# Mutating a nanobody against YrkF

The target is the putative sulfur carrier protein YrkF from Bacillus subtilis.

Target sequence: MMKATIVLDAKGLACPMPIVKTKKRMKDLKAGEVLEIHATDKGSTADLEAWAKSTGHEYLGTEAEGEILRHFLRKGGEHSSENASSIPEISLEAFKQKVDSDESLNILDVREIEEYEKAHIPGVVHIPLGEVEKRANELNENDEIYIICHSGRRSEMAARTMKKQGFKKVINVVPGMRDWTGKTE

Starting nanobody, numbered sequentially along the chain: DVQLVESGGGLVQAGGSLRLSCAASGFTYSGDSSYWGRQAPGKGREWVSGIYGSGGTTAYAKSVKGRFTISRDNAKNTLYLQMNNLKPEDTALYYCARLALTDDLPVYWGQGTQVTVSS

Modelled complex:
Amino acid sequence: MMKATIVLDAKGLACPMPIVKTKKRMKDLKAGEVLEIHATDKGSTADLEAWAKSTGHEYLGTEAEGEILRHFLRKGGEHSSENASSIPEISLEAFKQKVDSDESLNILDVREIEEYEKAHIPGVVHIPLGEVEKRANELNENDEIYIICHSGRRSEMAARTMKKQGFKKVINVVPGMRDWTGKTE
Amino acid sequence: DVQLVESGGGLVQAGGSLRLSCAASGFTYSGDSSYWGRQAPGKGREWVSGIYGSGGTTAYAKSVKGRFTISRDNAKNTLYLQMNNLKPEDTALYYCARLALTDDLPVYWGQGTQVTVSS
Repeated sequence: MMKATIVLDAKGLACPMPIVKTKKRMKDLKAGEVLEIHATDKGSTADLEAWAKSTGHEYLGTEAEGEILRHFLRKGGEHSSENASSIPEISLEAFKQKVDSDESLNILDVREIEEYEKAHIPGVVHIPLGEVEKRANELNENDEIYIICHSGRRSEMAARTMKKQGFKKVINVVPGMRDWTGKTE
Repeated sequence: DVQLVESGGGLVQAGGSLRLSCAASGFTYSGDSSYWGRQAPGKGREWVSGIYGSGGTTAYAKSVKGRFTISRDNAKNTLYLQMNNLKPEDTALYYCARLALTDDLPVYWGQGTQVTVSS
């Protein structure tokens, strides 16, 4: 019998809503911990298994209890641990001081276009995370580049992608625009 | 604003094929999870297929596996559902949805396109 750290109620929800709730709840777990999801949509087994595989989590199985499906997912490895990561970080406070003092700072915003259009730091380059692999060549790989998103997770993923492509000086801004108090346009 | 607009529905004979499209504006499909769902009149929503993450892992409901294929074209910012060997029970309003990678963005839904399969 699998023991879950957290139990999530997603009964009565049609896909993809169980995944929406699962994404949010995964923030509360550490790598290796187990989330148990209760769902009633018959498609949730295939949906959650595929989602877990695509996001680096482990699908452990599903147990049926009448109409209720009990899905068990194990949270995958950490993305922002300094011991496991080669991506340098900068605090938002220190980053803001640099922005206020240096007009030539290279900033990449990897949020979606809707987020960017609502408010963004003046002068940033905008490339949504999903486009970074194909569009990183629009940036100079020898430049020092500060990467920002909403909370630091997408920007870490972008930084790792860019480092694999030869970028030498990528720095993750953590947290990101969620707590940004500087100038926007 | 983010919008999803489905097209490609219509009336088709059993055994026939249709290709549904879901054109997106205000965001880019790559890196996110995208879905097709359907709803017959008087019935609850039914998940049909999903395509997940930048790697494009796919999954299908048992009732459509082997007959339907989900795909996306990031250059055209469009999600597709190829439906082959259609059956009367496939009759429904088909809608697309997008789940953004970030926890802070809502699920975006289309309005749907009607598919009717005659016997």

Every structure and outcome here is a model's prediction, and none has been measured experimentally.

## G31Y and L105P

The nanobody's Gly31, in CDR1, and Leu105, in CDR3, make no steady contact with the target. Is predicted binding up, down or flat after G31Y and L105P?

Flat, so the starting design remains our baseline. Pro105 rests against target Lys23, but the pose shifts and CDR3 loses its backbone hydrogen bonds to that lysine, perhaps an even trade.

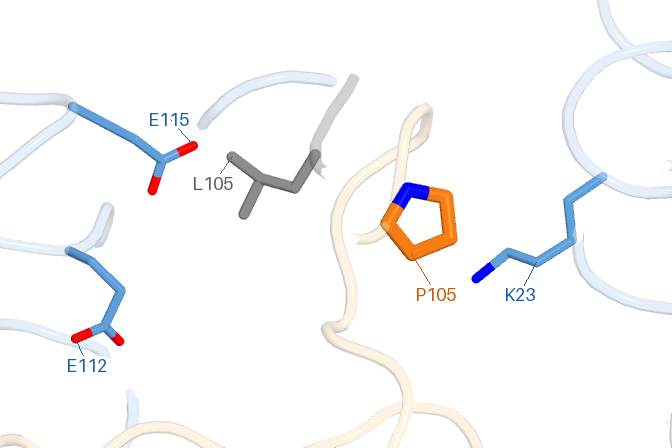
L105P, with the old side chain gray, the new one orange, and target Lys23, Glu112 and Glu115 blue. Each close-up shows one of several predicted models, with close polar atoms joined by dashes; the discussion ignores those that don't recur across predictions.

## G26F and L105R

Like Leu105, CDR1's Gly26 has no regular partner. What are G26F and L105R predicted to do to the interaction?

Nothing notable; it holds. In a shifted pose, both new side chains only graze the target. Binder Phe27 gains contacts while Tyr52 leaves target Trp51, so gains may offset losses.

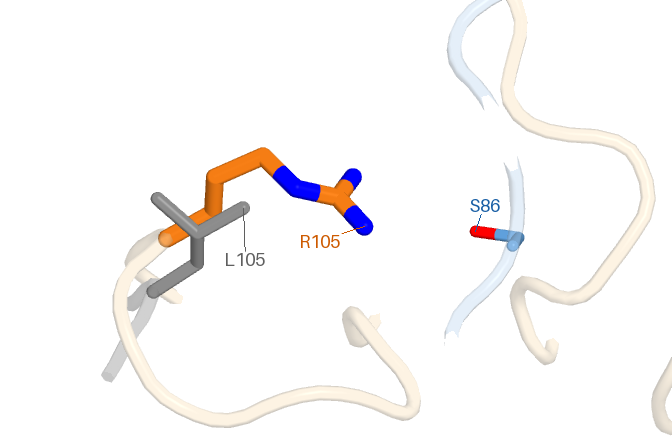
L105R near target Ser86, with the old binder overlaid on the new pose.

## A100D and L105P

The backbone of CDR3's Ala100 hydrogen-bonds to target Lys23, while Leu105 is free. Is computed binding lower or higher after A100D and L105P?

Neither; essentially the same. Both new residues lack steady contacts, and the hydrogen bond goes. As the pose moves, binder Asp32 forms a salt bridge with Lys23, which may compensate.

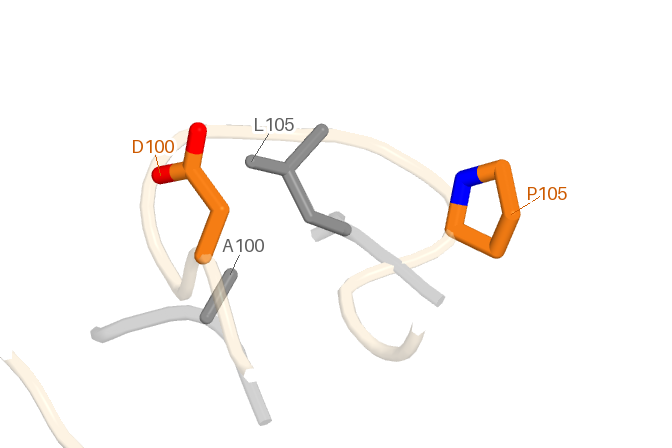
A100D and L105P, old binder overlaid on the new pose, with no target residue close enough to draw.

## T102Y and L105Y

CDR3's Thr102 brushes target Lys23, Glu115 and Arg154, whereas Leu105 has no partner. Do T102Y and L105Y send predicted binding up or down, or leave it flat?

It stays flat. Tyr102 lies against target Thr55, Glu112, Glu115 and Arg154, hydrogen-bonding to that arginine and the target's Ser54 backbone. But binder Asp103 loses its salt bridge to target Lys27, possibly cancelling the benefit.

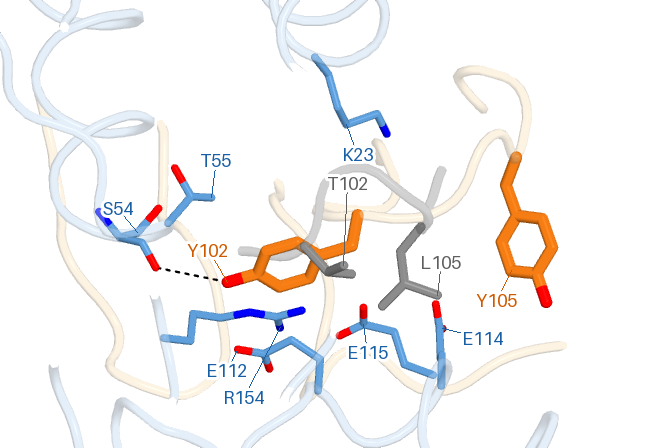
T102Y and L105Y among target Lys23, Ser54, Thr55, Glu112, Glu114, Glu115 and Arg154.

## R98K and T102W

In CDR3, Arg98 makes no lasting contact and Thr102 only light ones. What do R98K and T102W do to the modelled interaction?

Very little. Lys98 forms a salt bridge with target Glu114, and Trp102 covers target Ser54, Thr55, Glu112 and Arg154. Contacts with target Lys23, Lys27 and Trp51 are lost, so this looks like another exchange.

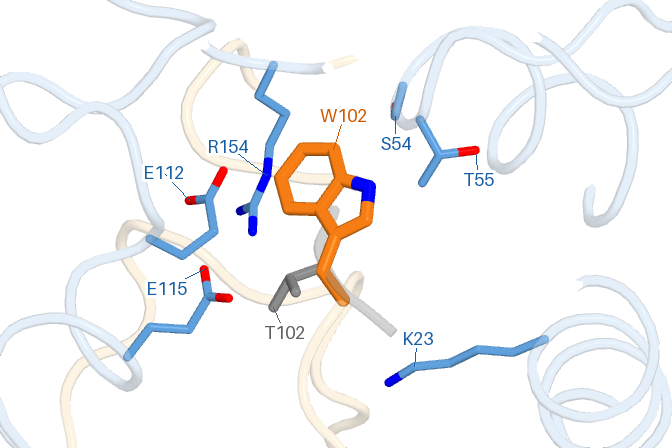
T102W among target Lys23, Ser54, Thr55, Glu112, Glu115 and Arg154.

## G31Y

This mutant changes only the unengaged Gly31. Is predicted binding lower or higher after G31Y?

About the same. Tyr31 meets target Asn83 in a shifted pose, where CDR1's new contacts seem to balance those CDR3 gives up.

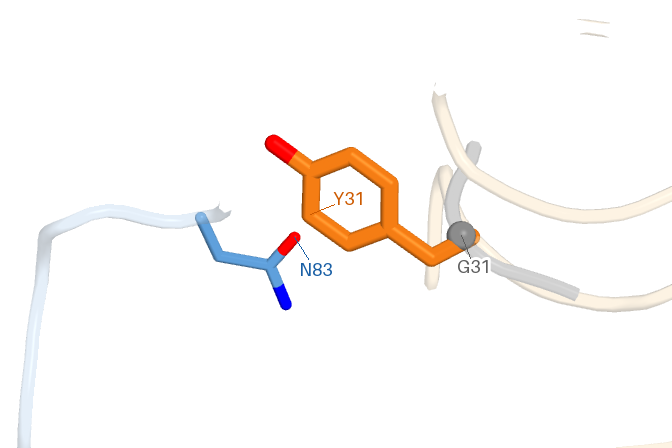
G31Y beside target Asn83, with the old binder overlaid on the new pose.

## F27N and T28E

Neither Phe27 nor Thr28, both in CDR1, holds on to the target. Up, down or flat: where does computed binding go after F27N and T28E?

Flat, and the baseline is still the starting design. The pose changes, and Glu28 forms salt bridges with target Arg153 and Arg154. It also sits near the target's negative Glu115, and binder Asp103 loses its salt bridge; these costs may absorb the gain.

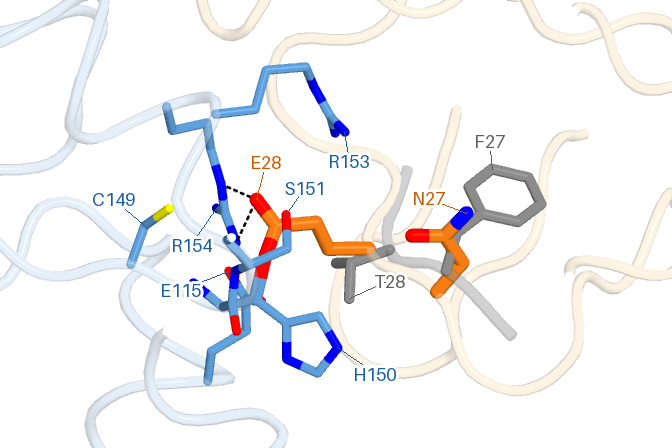
F27N and T28E near target Glu115, Cys149, His150, Ser151, Arg153 and Arg154, old binder overlaid on the new pose.

## G31Y and T57I

CDR2's Thr57 just reaches target Ala50, and Gly31 has no partner. What are G31Y and T57I expected to do to the interaction?

They tighten it slightly in the prediction, and this mutant becomes the baseline. Ile57 settles against Ala50, Lys53 and Ser54 on a target helix, while Tyr31 meets target Leu129, Gly130 and Met157. Isoleucine plausibly suits the alanine methyl and the lysine's carbon chain. Since G31Y alone changes little, the gain probably needs T57I, alone or in combination.

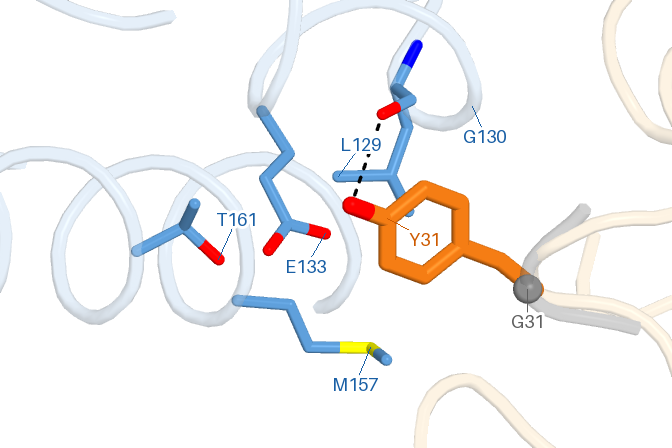
G31Y among target Leu129, Gly130, Glu133, Met157 and Thr161.

## I57G and A100E

Binder Ile57 now lies on that helix, and Ala100's backbone bonds to target Lys23. Is modelled binding lower or higher after I57G and A100E?

Lower. The binder cannot be placed reliably, so its contacts are unknown. Glycine may forfeit the helix packing, or glutamate may disturb CDR3; this mutant cannot separate the two.

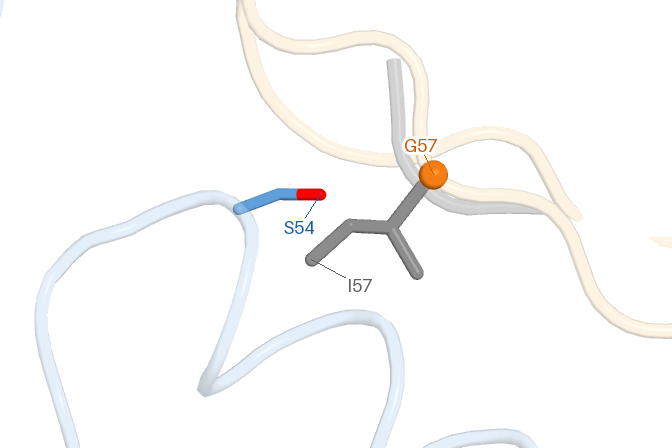
I57G near target Ser54, with the old binder overlaid on the new pose.

## Y52L

CDR2's Tyr52 hydrogen-bonds to target Asp47 and nestles against Asp47, Ala50 and Trp51. Is predicted binding up, down or flat after Y52L?

Far down, and no trustworthy pose emerges. Leucine is hydrophobic but has neither the flat ring nor the hydroxyl, suggesting that greasiness alone does not satisfy this site.

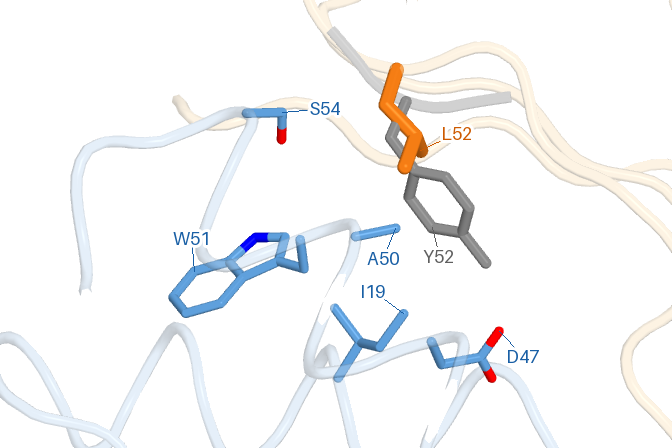
Y52L among target Ile19, Asp47, Ala50, Trp51 and Ser54.

## L105P and P106R

CDR3's Leu105 and Pro106 both lack steady contacts. What do L105P and P106R do to the computed interaction?

They tighten it, and both mutations join the baseline. Pro105 presses against target Lys23 and Lys24 in a shifted pose, Arg106 finds no partner, and Ala100 loses its hydrogen bond. Moving the proline may reshape the loop favorably. Earlier mutants with L105P show no gain, however, so it cannot take sole credit.

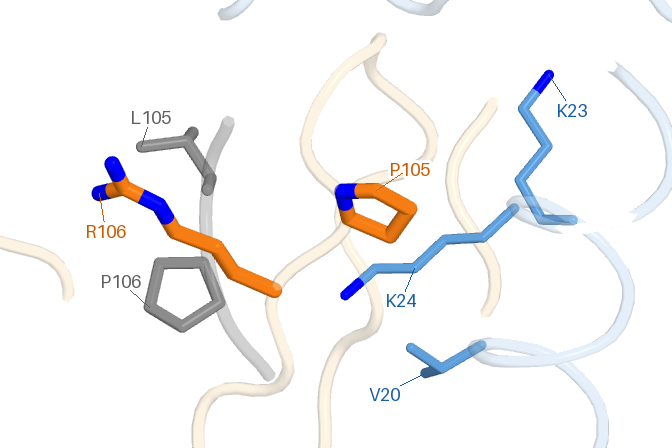
L105P and P106R near target Val20, Lys23 and Lys24, old binder overlaid on the new pose.

## Y52R

Return to binder Tyr52, which contacts target Ala50, Trp51 and the acidic Asp47. Is predicted binding lower or higher after Y52R?

Much lower, with no dependable placement. Arginine could in principle pair with aspartate, but a flexible, charged chain apparently cannot replace tyrosine's fit.

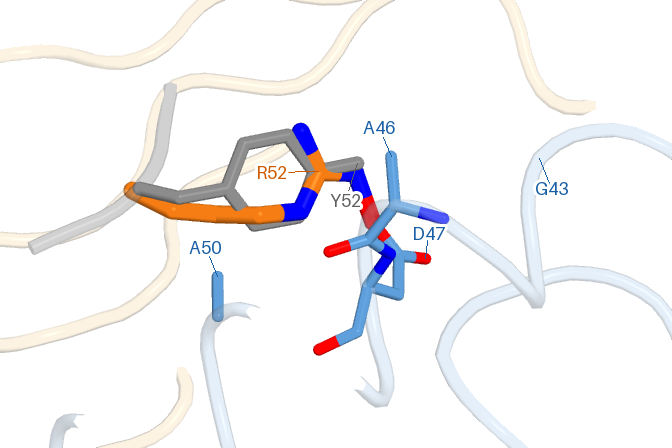
Y52R near target Gly43, Ala46, Asp47 and Ala50, old binder overlaid on the new pose.

## F27I and V107I

In this baseline, CDR3's Val107 leans on target Pro16 and Met17, while Phe27 is unengaged. Is expected binding up, down or flat after F27I and V107I?

Probably down, so neither is kept. Ile107 retains Pro16 but exchanges Met17 for target Val20, and Ile27 meets target Glu112. The altered pose also brings binder Asp1 near target Glu114, where like charges may repel.

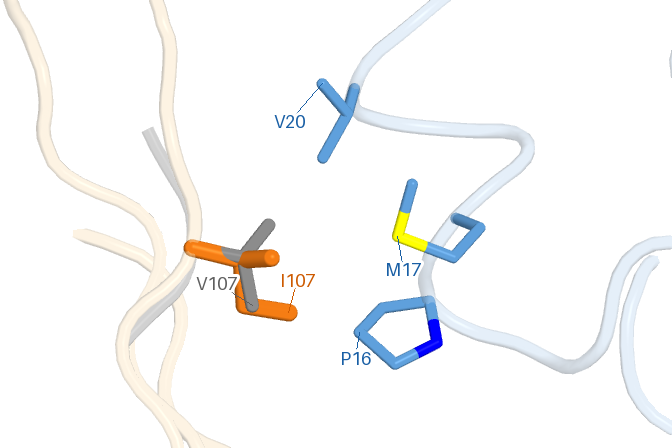
V107I beside target Pro16, Met17 and Val20, old binder overlaid on the new pose.

## Y35F and Y52S

CDR1's Tyr35 rests on target Pro16, and Tyr52 holds target Asp47, Ala50 and Trp51. What are Y35F and Y52S predicted to do to the interaction?

They loosen it greatly, leaving the modelled pose uncertain. Given the other Tyr52 mutants, losing that residue is the likelier cause, though Tyr35's missing hydroxyl may contribute.

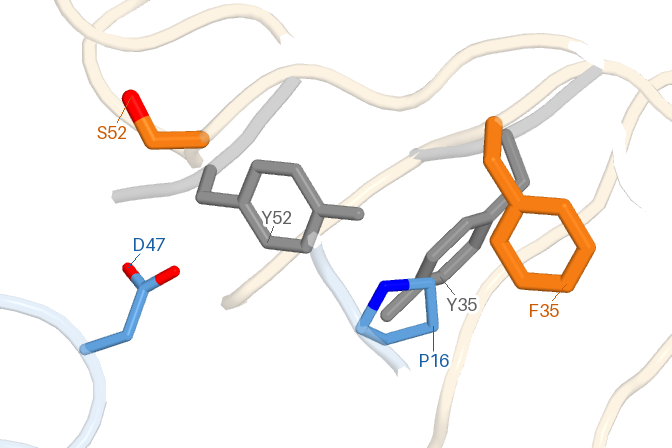
Y35F and Y52S near target Pro16 and Asp47, old binder overlaid on the new pose.

## S54G

The nanobody's own Ser54, in CDR2, makes no consistent contact. Is computed binding lower or higher after S54G?

Higher, and the mutation is carried forward. Gly54 makes no steady contact either, but the pose shifts: binder Asp32 gains a salt bridge to target Lys23 and a hydrogen bond to Trp51, and binder Tyr35 hydrogen-bonds to target Asp47. Glycine's backbone freedom may allow this seating.

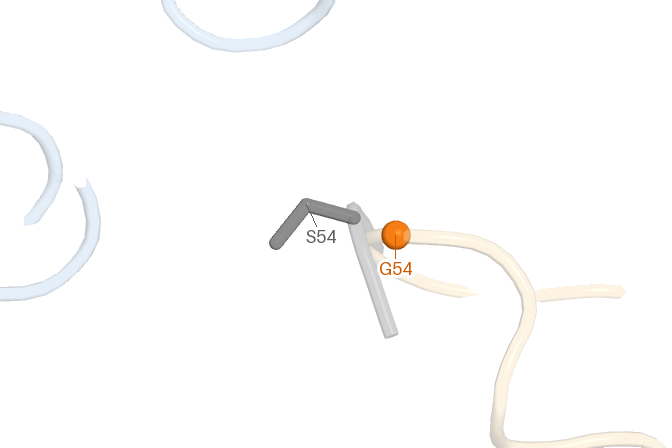
S54G, old binder overlaid on the new pose, with no target residue close enough to draw.

## F27W

CDR1's Phe27 has no regular partner here. Is predicted binding up, down or flat after F27W?

Down, so the baseline stands. Trp27 finds no partner either. Binder Thr28 and Ser30 gain contacts, but Asp32 loses its links to target Lys23 and Trp51, and Asp103 its backbone bond to target Lys27. The bulkier ring may rearrange CDR1.

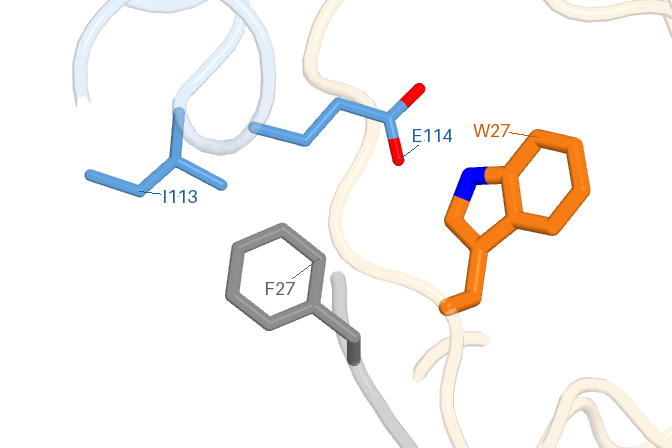
F27W near target Ile113 and Glu114.

## G31Y, S54G, T57I, L105P and P106R together

The best design overall carries these mutations. It is predicted to bind far better than the starting nanobody, with moderate confidence in its modelled interface.

Final sequence: DVQLVESGGGLVQAGGSLRLSCAASGFTYSYDSSYWGRQAPGKGREWVSGIYGGGGITAYAKSVKGRFTISRDNAKNTLYLQMNNLKPEDTALYYCARLALTDDPRVYWGQGTQVTVSS

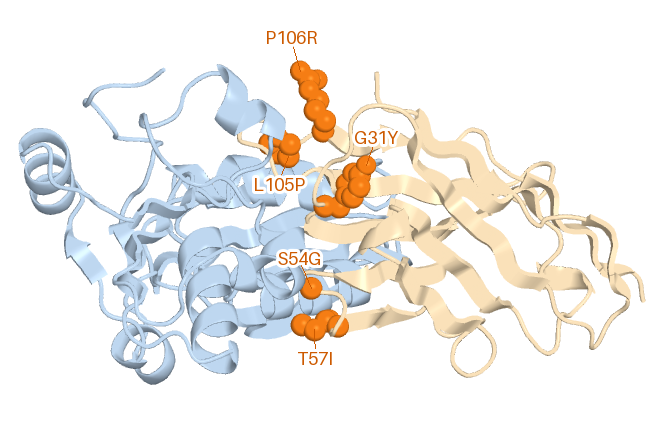
The whole final complex, target pale blue and binder pale orange, with side chains that differ from the start as orange spheres.

So what does YrkF want from a binder? Above all, the predictions favor tyrosine at position 52, packing against target Ala50 and Trp51 and hydrogen-bonding to Asp47. The binder's Tyr35, framework Trp47 and hydrophobic Ile57 engage the same helix, while its nonpolar Val107 and Trp109 cover target Pro16 and Met17.

Around this core, the favored design offers acidic Asp32 to target Lys23, compact Pro105 to target Lys23 and Lys24, and the hydrogen-bonding Tyr29 and Ser30 to target Glu114 and Glu112. Glycine at binder position 54 seems to help indirectly. Tyr31 and Arg106 end without steady contacts, so their roles are unclear.

The predictions argue against replacing Tyr52, enlarging Phe27 to tryptophan, or combining I57G with A100E, and probably against pairing F27I with V107I. They also give little reward for new contacts that come at the expense of existing ones.